Student: The target is the Sigma-O factor regulatory protein RsoA, from Bacillaceae.

Target sequence: MCDCLRKEKKFNEVVNDFEPKIKKVLINTPFQEREDLEQELKMKIYQKIETLDEIEAPGFVEFLHELT

Starting nanobody, numbered sequentially along the chain: QVQLVESGGGLAKPGGSLRLSCVATGTISSLNFFGWYRQAPGKDRELVAEIYSPSLTIYADSVKGRFTISRDDAKNAVYLQMSDLKSEDTAVYYCNIGELAVRRGRVDGDAYWGQGTRVTVSS

Predicted complex (target, then binder):
């Protein structure tokens, strides 16, 4: 299994674990905005997963600070 | 606001075990991630373990096979089971939670730290 395929499989497992939590975060979001915000949430999780194998990758807390 | 309280630190002998606990209170997004960091005297704070989901946990190389991170969603708690302790594990251990939420129509991220619990491993 190549690294790119392995990371995609792990991403899908993590997103599936978080799906109920993602829906709860969006419960008060207007219908028209939900799809875009859901994709943004998934992208931020994916970005962090992509950094997990880097020798100097920041922890999630440091990652969040860099995004702000 | 989220507040974190660590416990379970103390003195251990080499080869011994300790279990650290951290409880988060306050308003917490359902989409959150716990981690454990540590800081030894005169050194930078380093990641020890992070739990993203039951399918994804990460560990620093120095603790793999000896430490296990877990969480209890009902209690908003995270744990670090430390086994086969070594003198190099001596540090202040910090609990951390990162969260993602939607605020004012935007994805927003925040992070919170505990005050730390001291672990000393000495022969």

The structures and outcomes here are computed rather than measured, and real binding may differ.

In CDR2, Ser53 hydrogen-bonds to the target's Asp17 and rests against it and Phe18. What does p.Ser53Thr do?

Tutor: Predicted affinity is about the same, so the starting design remains the current lead. Threonine still touches both target residues but loses the hydrogen bond, which suggests that this bond is dispensable when the side chain stays small.

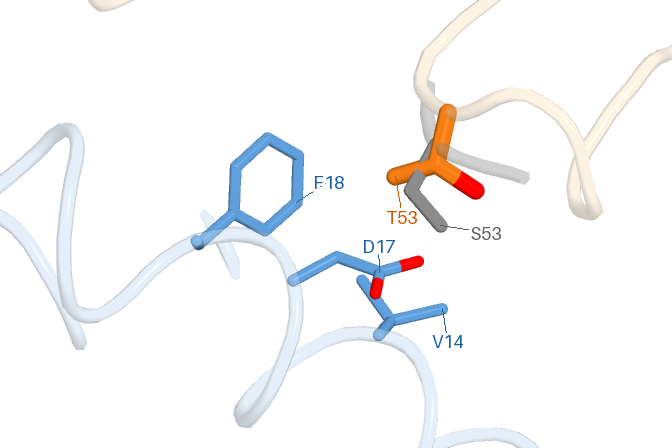
The p.Ser53Thr site with target Val14, Asp17 and Phe18; in the close-ups, the old side chain is gray, the new one orange and target residues blue. Here and below, any dashes link polar atoms that lie close in one sampled model; the text goes by what most predictions agree on, which may be fewer bonds.

Student: Ala101 in CDR3 only grazes the target's Val25. How does p.Ala101Tyr fare?

Tutor: It ranks about level and is not kept. The ring makes no more of Val25 than alanine does. Binder Glu50 gains contact with target Gly59, while binder Tyr52, Leu100 and Val102 lose target Leu52, Lys44 and Val25, respectively. The extra bulk seems to find no pocket to fill.

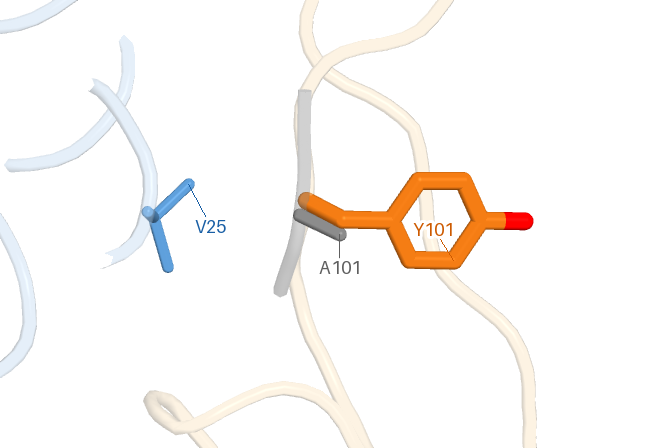
The p.Ala101Tyr mutation beside target Val25.

Student: What about p.Glu99Tyr, where the CDR3 glutamate just brushes the target's Phe60?

Tutor: That candidate scores far below the current lead, and its placement on the target becomes uncertain. So faint an original contact doesn't explain the drop. Perhaps the glutamate helps shape the loop.

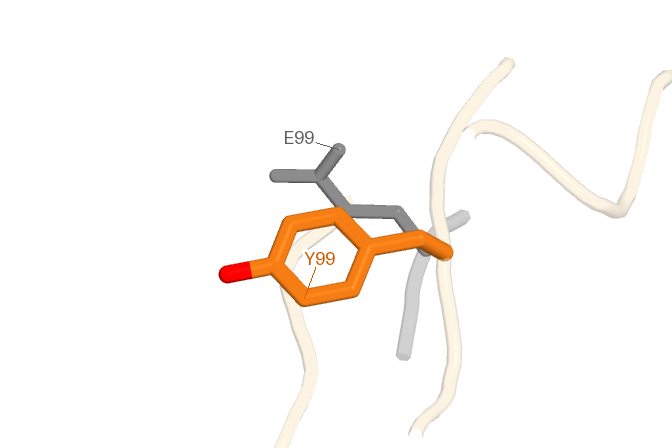
The p.Glu99Tyr variant laid onto the earlier design's pose, with no target residue close enough to draw.

Student: Asn96, in CDR3, lies against the target's Val61. What happens with p.Asn96Glu?

Tutor: The ranking hardly moves, and the current lead stays. Glutamate exchanges the Val61 contact for a salt bridge with target Lys48, and binder Leu100 reaches target Ile45. The charge pair may only just repay the lost contact and the cost of shedding water.

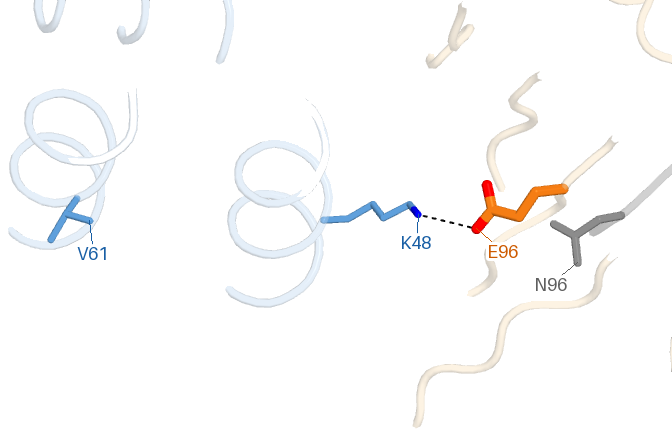
The p.Asn96Glu mutation with target Lys48 and Val61.

Student: Further along CDR3, Arg106 has a glancing contact with the target's Leu37. And p.Arg106Pro?

Tutor: It is a poorer predicted binder, with no reliable bound arrangement. Proline restricts the backbone and removes both an amide hydrogen and the positive charge. Any of these could matter more than the light touch on Leu37.

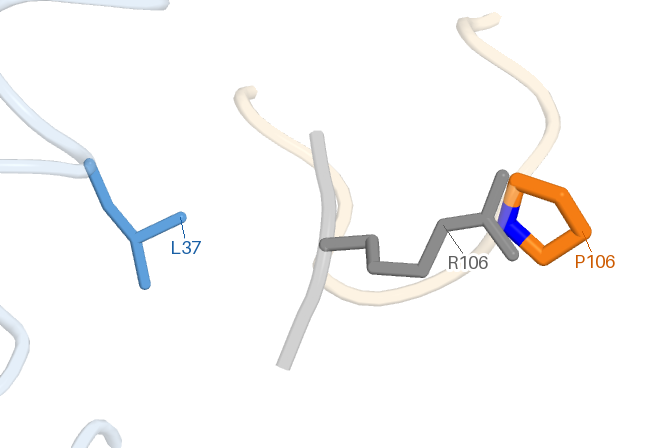
The p.Arg106Pro variant laid onto the earlier design's pose, near target Leu37.

Student: Leu31 in CDR1 sits against the target's Phe18, Ile22 and Ile45. How does p.Leu31Val compare?

Tutor: It scores above the starting design and becomes the current lead. Valine keeps Phe18 and Ile22 and adds target Lys21 and Val25, though Ile45 drops out of its contacts in this model. A shorter hydrophobic side chain probably lets CDR1 settle more closely against this helical surface.

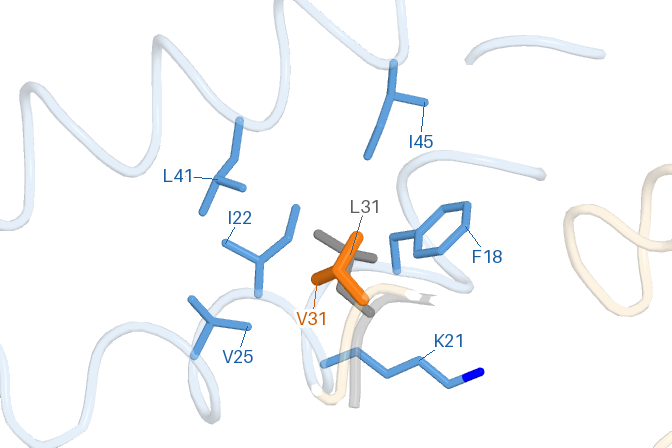
The p.Leu31Val mutation among target Phe18, Lys21, Ile22, Val25, Leu41 and Ile45.

Student: With Val31 carried forward, what does p.Ser29Lys do? That CDR1 serine only skims the target's Val25.

Tutor: Predicted affinity is far lower, and the complex can't be modelled with confidence. The old contact says little about why. A long, positive side chain may be unwelcome near a target stretch that already carries Lys21 and Lys24.

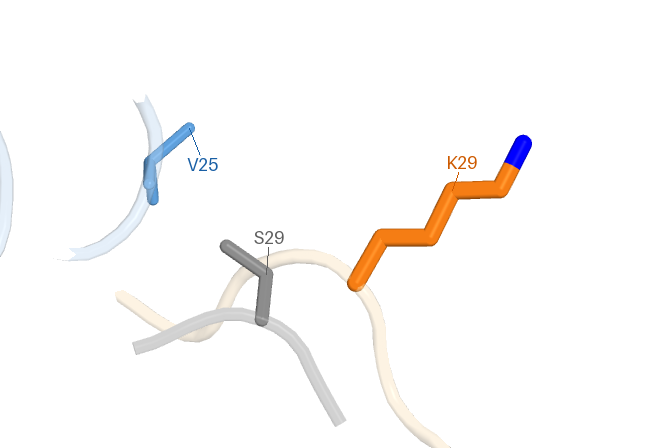
The p.Ser29Lys variant laid onto the earlier design's pose, near target Val25.

Student: Val107 in CDR3 nestles against the target's Glu40, Leu41 and Lys44. What comes of p.Val107Leu?

Tutor: It ranks far worse, with no dependable docking. Both side chains are hydrophobic, so shape is the likely cause. Leucine reaches farther and branches later, which may not suit the space against that target helix.

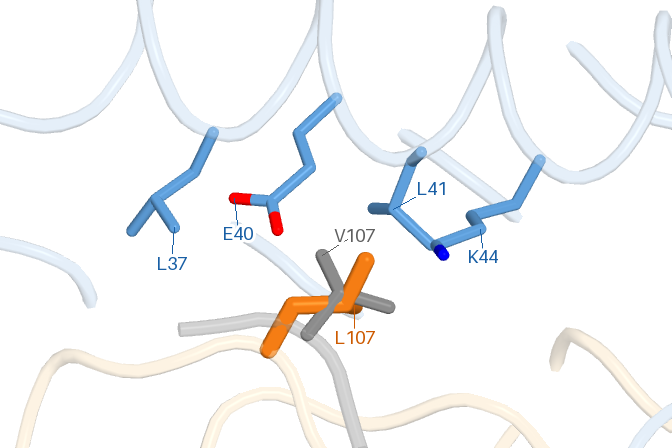
The p.Val107Leu mutation with target Leu37, Glu40, Leu41 and Lys44.

Student: Ser30 in CDR1 hydrogen-bonds to the backbone of target Lys21 and touches Lys21 and Lys24. What about p.Ser30Arg?

Tutor: This is a much poorer predicted binder, and its position on the target is unresolved. Serine is small enough to bring a hydroxyl right up to the target's backbone. Arginine probably crowds that spot while putting positive charge beside the lysines.

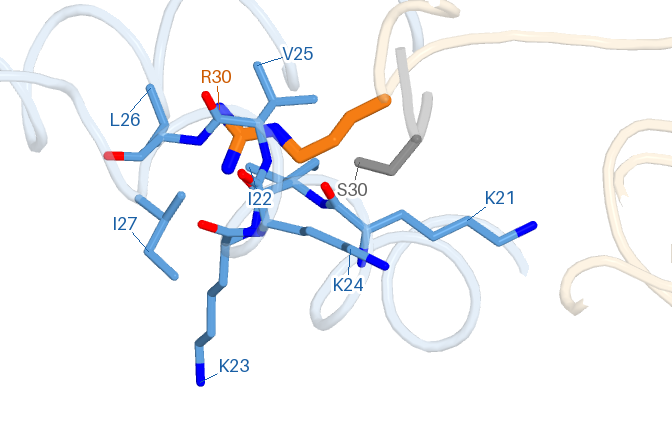
The p.Ser30Arg variant laid onto the earlier design's pose, with target residues Lys21 through Ile27.

Student: Gly98 in CDR3 is only marginally in contact with the target's Leu64. How does p.Gly98Ala do?

Tutor: It scores on a par with the current lead and is not carried forward. The new methyl group meets target Phe60 and Leu64, and binder Glu50 picks up target Gly59. There is apparently room for it, but added contact alone brings no predicted gain.

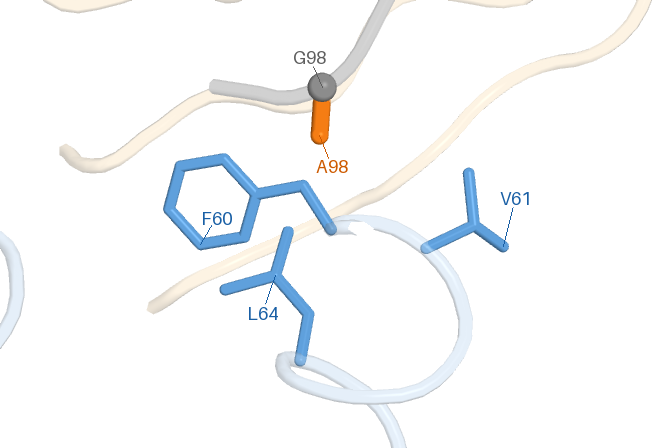
The p.Gly98Ala mutation with target Phe60, Val61 and Leu64.

Student: In the current lead, the binder's Asn96 only brushes target Val61. What does p.Asn96Ile give?

Tutor: Far lower predicted affinity, and no trustworthy picture of the complex. Since asparagine and glutamate are both tolerated, the position may need a polar side chain, or one that doesn't branch next to the backbone. A hydrophobic neighbor on the target is not enough reason to choose isoleucine.

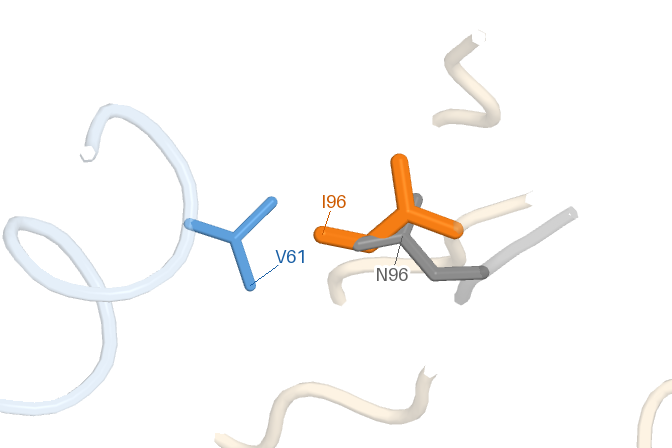
The p.Asn96Ile mutation beside target Val61.

Student: Pro54 in CDR2 leans on the target's Asp17. What is the outcome of p.Pro54Ser?

Tutor: The candidate ranks far worse, and the prediction settles on no convincing binding mode. Proline's ring probably holds the turn so that the binder's Ser53 and Ser55 face Asp17. A more flexible serine could loosen that whole arrangement.

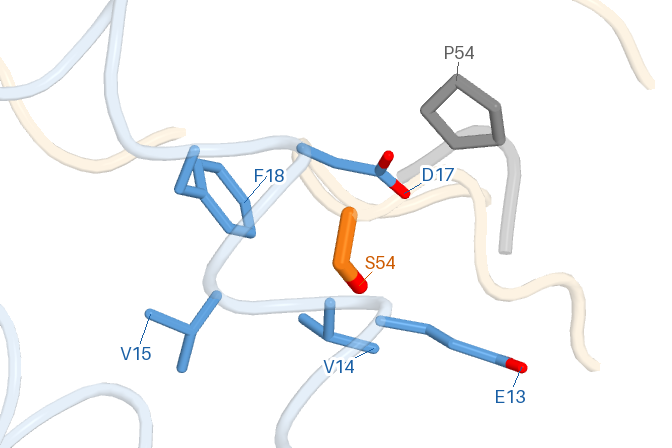
The p.Pro54Ser variant laid onto the earlier design's pose, with target Glu13, Val14, Val15, Asp17 and Phe18.

Student: Back at the binder's Arg106, with its faint contact to target Leu37, how does p.Arg106Lys fare?

Tutor: Predicted affinity is essentially unchanged, so arginine stays. Lysine grazes Leu37 just as lightly. Taken with the proline result, this suggests that the position needs an unrestricted backbone or a positive charge, rather than arginine specifically.

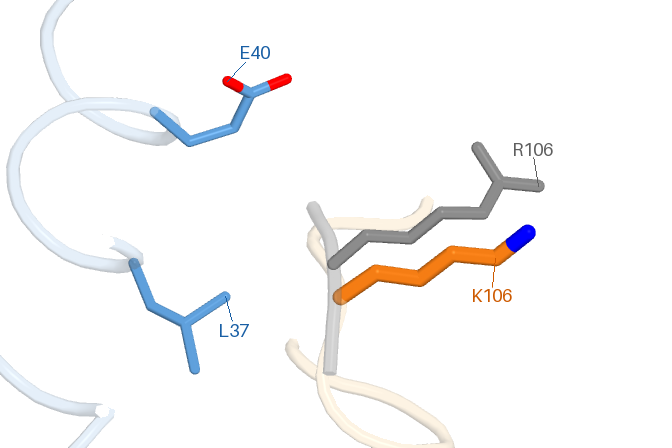
The p.Arg106Lys mutation with target Leu37 and Glu40.

Student: What about p.Ser30Gly, at the binder serine that bonds to the target's Lys21 backbone and touches Lys24?

Tutor: It scores below the current lead. The hydrogen bond goes, and glycine only skims target Lys21 and Val25. Binder Val31 loses target Val25 and binder Tyr52 loses target Leu52, although binder Glu50 and Ser53 gain target Gly59 and Phe18, respectively. With arginine also failing, the site seems to want both small size and a hydrogen-bonding group.

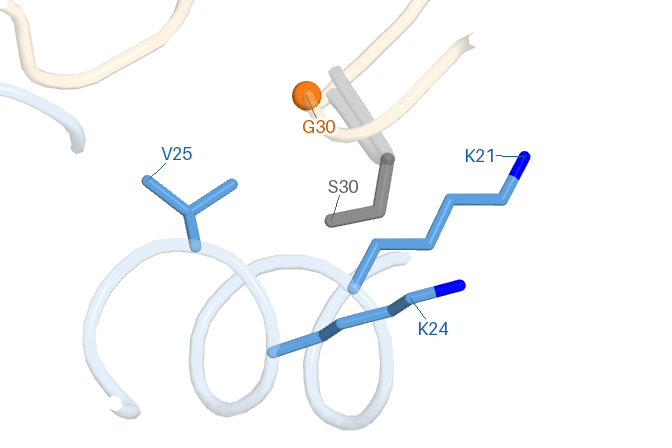
The p.Ser30Gly mutation with target Lys21, Lys24 and Val25.

Student: Gly109 in CDR3 makes only slight contact with the target's Thr68. What does p.Gly109Ile do?

Tutor: It is a far poorer predicted binder, with no clear placement on the target. The original contact doesn't account for that. A bulky, branched hydrocarbon may distort the loop or find no suitable partner here.

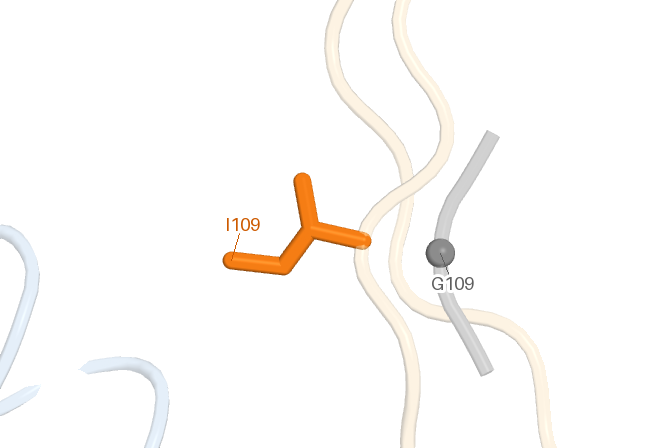
The p.Gly109Ile mutation, with no target residue close enough to draw.

Student: Gly105, also in CDR3, just reaches the target's Leu37. And p.Gly105Leu?

Tutor: That one scores far below the current lead, and the modelled complex is unreliable. Again the contacts offer little explanation. Glycine can adopt backbone angles that leucine disfavors, and this part of the loop may depend on them.

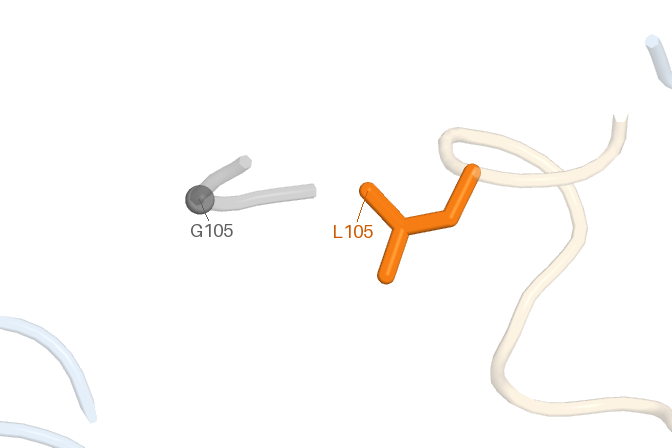
The p.Gly105Leu variant laid onto the earlier design's pose, with no target residue close enough to draw.

Student: How does p.Gly109Asp compare, at the binder glycine that grazes target Thr68?

Tutor: Predicted affinity is far higher, and this candidate becomes the current lead. Aspartate forms a salt bridge with target Lys48. Other contacts shift too: binder Phe33 trades target Phe60 for Lys48, binder Tyr52 trades target Lys48 for Ile49, and binder Leu56 trades target Leu52 for Ile55.

The short acid probably supplies a well-placed charge that isoleucine cannot. Glutamate at binder position 96 reaches the same lysine without benefit, so the geometry of the bridge and the accompanying rearrangement may matter as much as the charge.

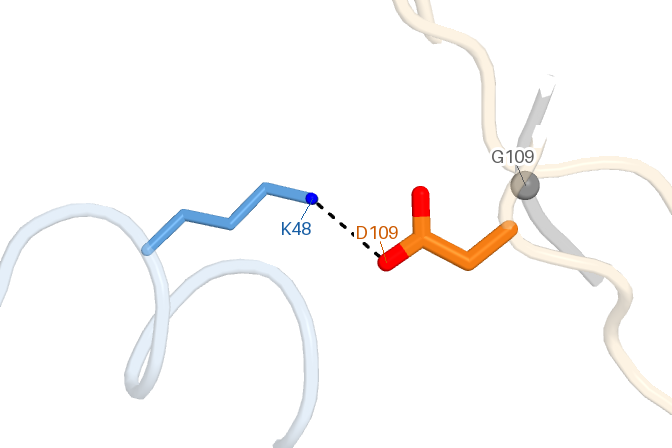
The p.Gly109Asp mutation with target Lys48.

Student: The current lead now carries Val31 and Asp109. Its Ser55, in CDR2, touches target Glu13 and hydrogen-bonds to target Asp17 through both side chain and backbone. What happens with p.Ser55Gln?

Tutor: It ranks far worse. Glutamine keeps the Glu13 contact, but the bonds to Asp17 vanish, and binder Pro54 also parts from Asp17. Although polar, glutamine is probably too long to let the turn close around that carboxylate.

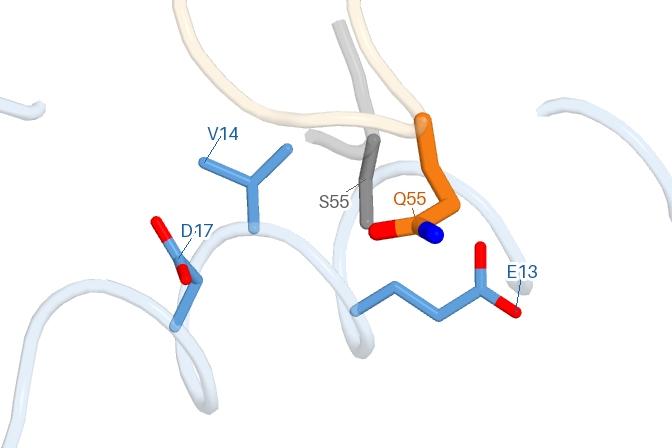
The p.Ser55Gln mutation with target Glu13, Val14 and Asp17.

Student: The binder's Ser53 still touches and hydrogen-bonds to target Asp17. What does p.Ser53Tyr do?

Tutor: Predicted affinity is much lower. Tyrosine lies against target Lys21 instead. Binder Ser55 loses target Glu13 and its backbone bond to Asp17, and binder Leu56 loses target Ile55, while binder Tyr52 regains target Lys48. Threonine gives up the position's own hydrogen bond at no evident cost, so the likelier problem is the ring's bulk displacing CDR2.

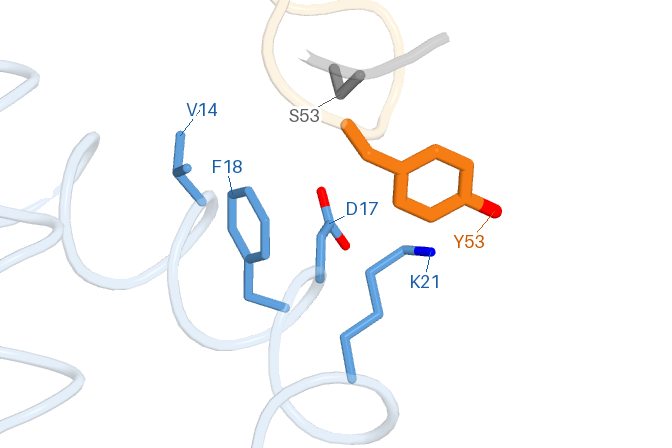
The p.Ser53Tyr mutation with target Val14, Asp17, Phe18 and Lys21.

Student: Which design comes out best overall?

Tutor: The one carrying p.Leu31Val and p.Gly109Asp. It ranks far better than the starting nanobody, and its interface is predicted with confidence.

Final sequence: QVQLVESGGGLAKPGGSLRLSCVATGTISSVNFFGWYRQAPGKDRELVAEIYSPSLTIYADSVKGRFTISRDDAKNAVYLQMSDLKSEDTAVYYCNIGELAVRRGRVDDDAYWGQGTRVTVSS

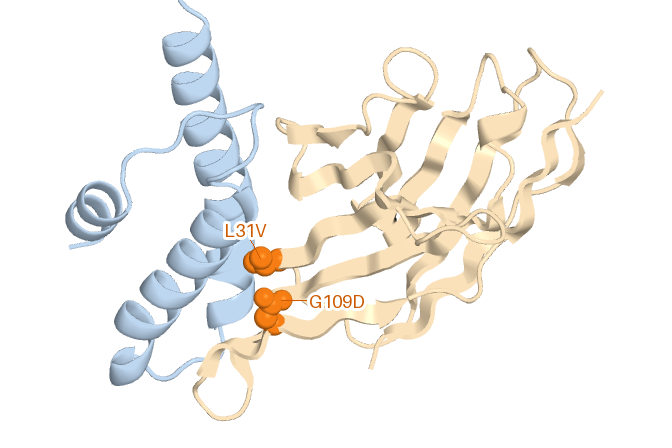
The whole final complex, with the target pale blue, the binder pale orange and the side chains that differ from the start as orange spheres.

Student: So what does this target want from a binder?

Tutor: The predictions favor compact side chains fitted closely to its helices. In CDR1, that means a small hydrogen-bonding Ser30 at the backbone of target Lys21, and a short hydrophobic Val31 among target Phe18, Lys21, Ile22, Val25 and, in the final model, Ile45. In CDR2, they favor a tight turn around target Asp17, with a small residue at 53, proline at 54 and serine at 55. In CDR3, they favor valine at 107 against target Glu40, Leu41 and Lys44, and aspartate at 109 paired with target Lys48, the source of the largest gain.

Other modelled contacts support these, though no mutation probes them. Binder Phe33 meets target Phe18 and Lys48, binder Tyr52, Leu56 and Ile58 cover the patch around target Ile49, Leu52 and Ile55, and binder Leu100 and Val102 reach target Leu41 and Val25, respectively. The framework's Asp73 forms a salt bridge with target Lys21.

The predictions argue against long positive side chains at binder positions 29 and 30, glycine at 30, and extra bulk at 53, 55 or 107. They also disfavor loosening the CDR2 turn, proline at 106, and large hydrophobic or aromatic residues at 96, 99, 105 or 109, even though the original residues there make little contact with the target.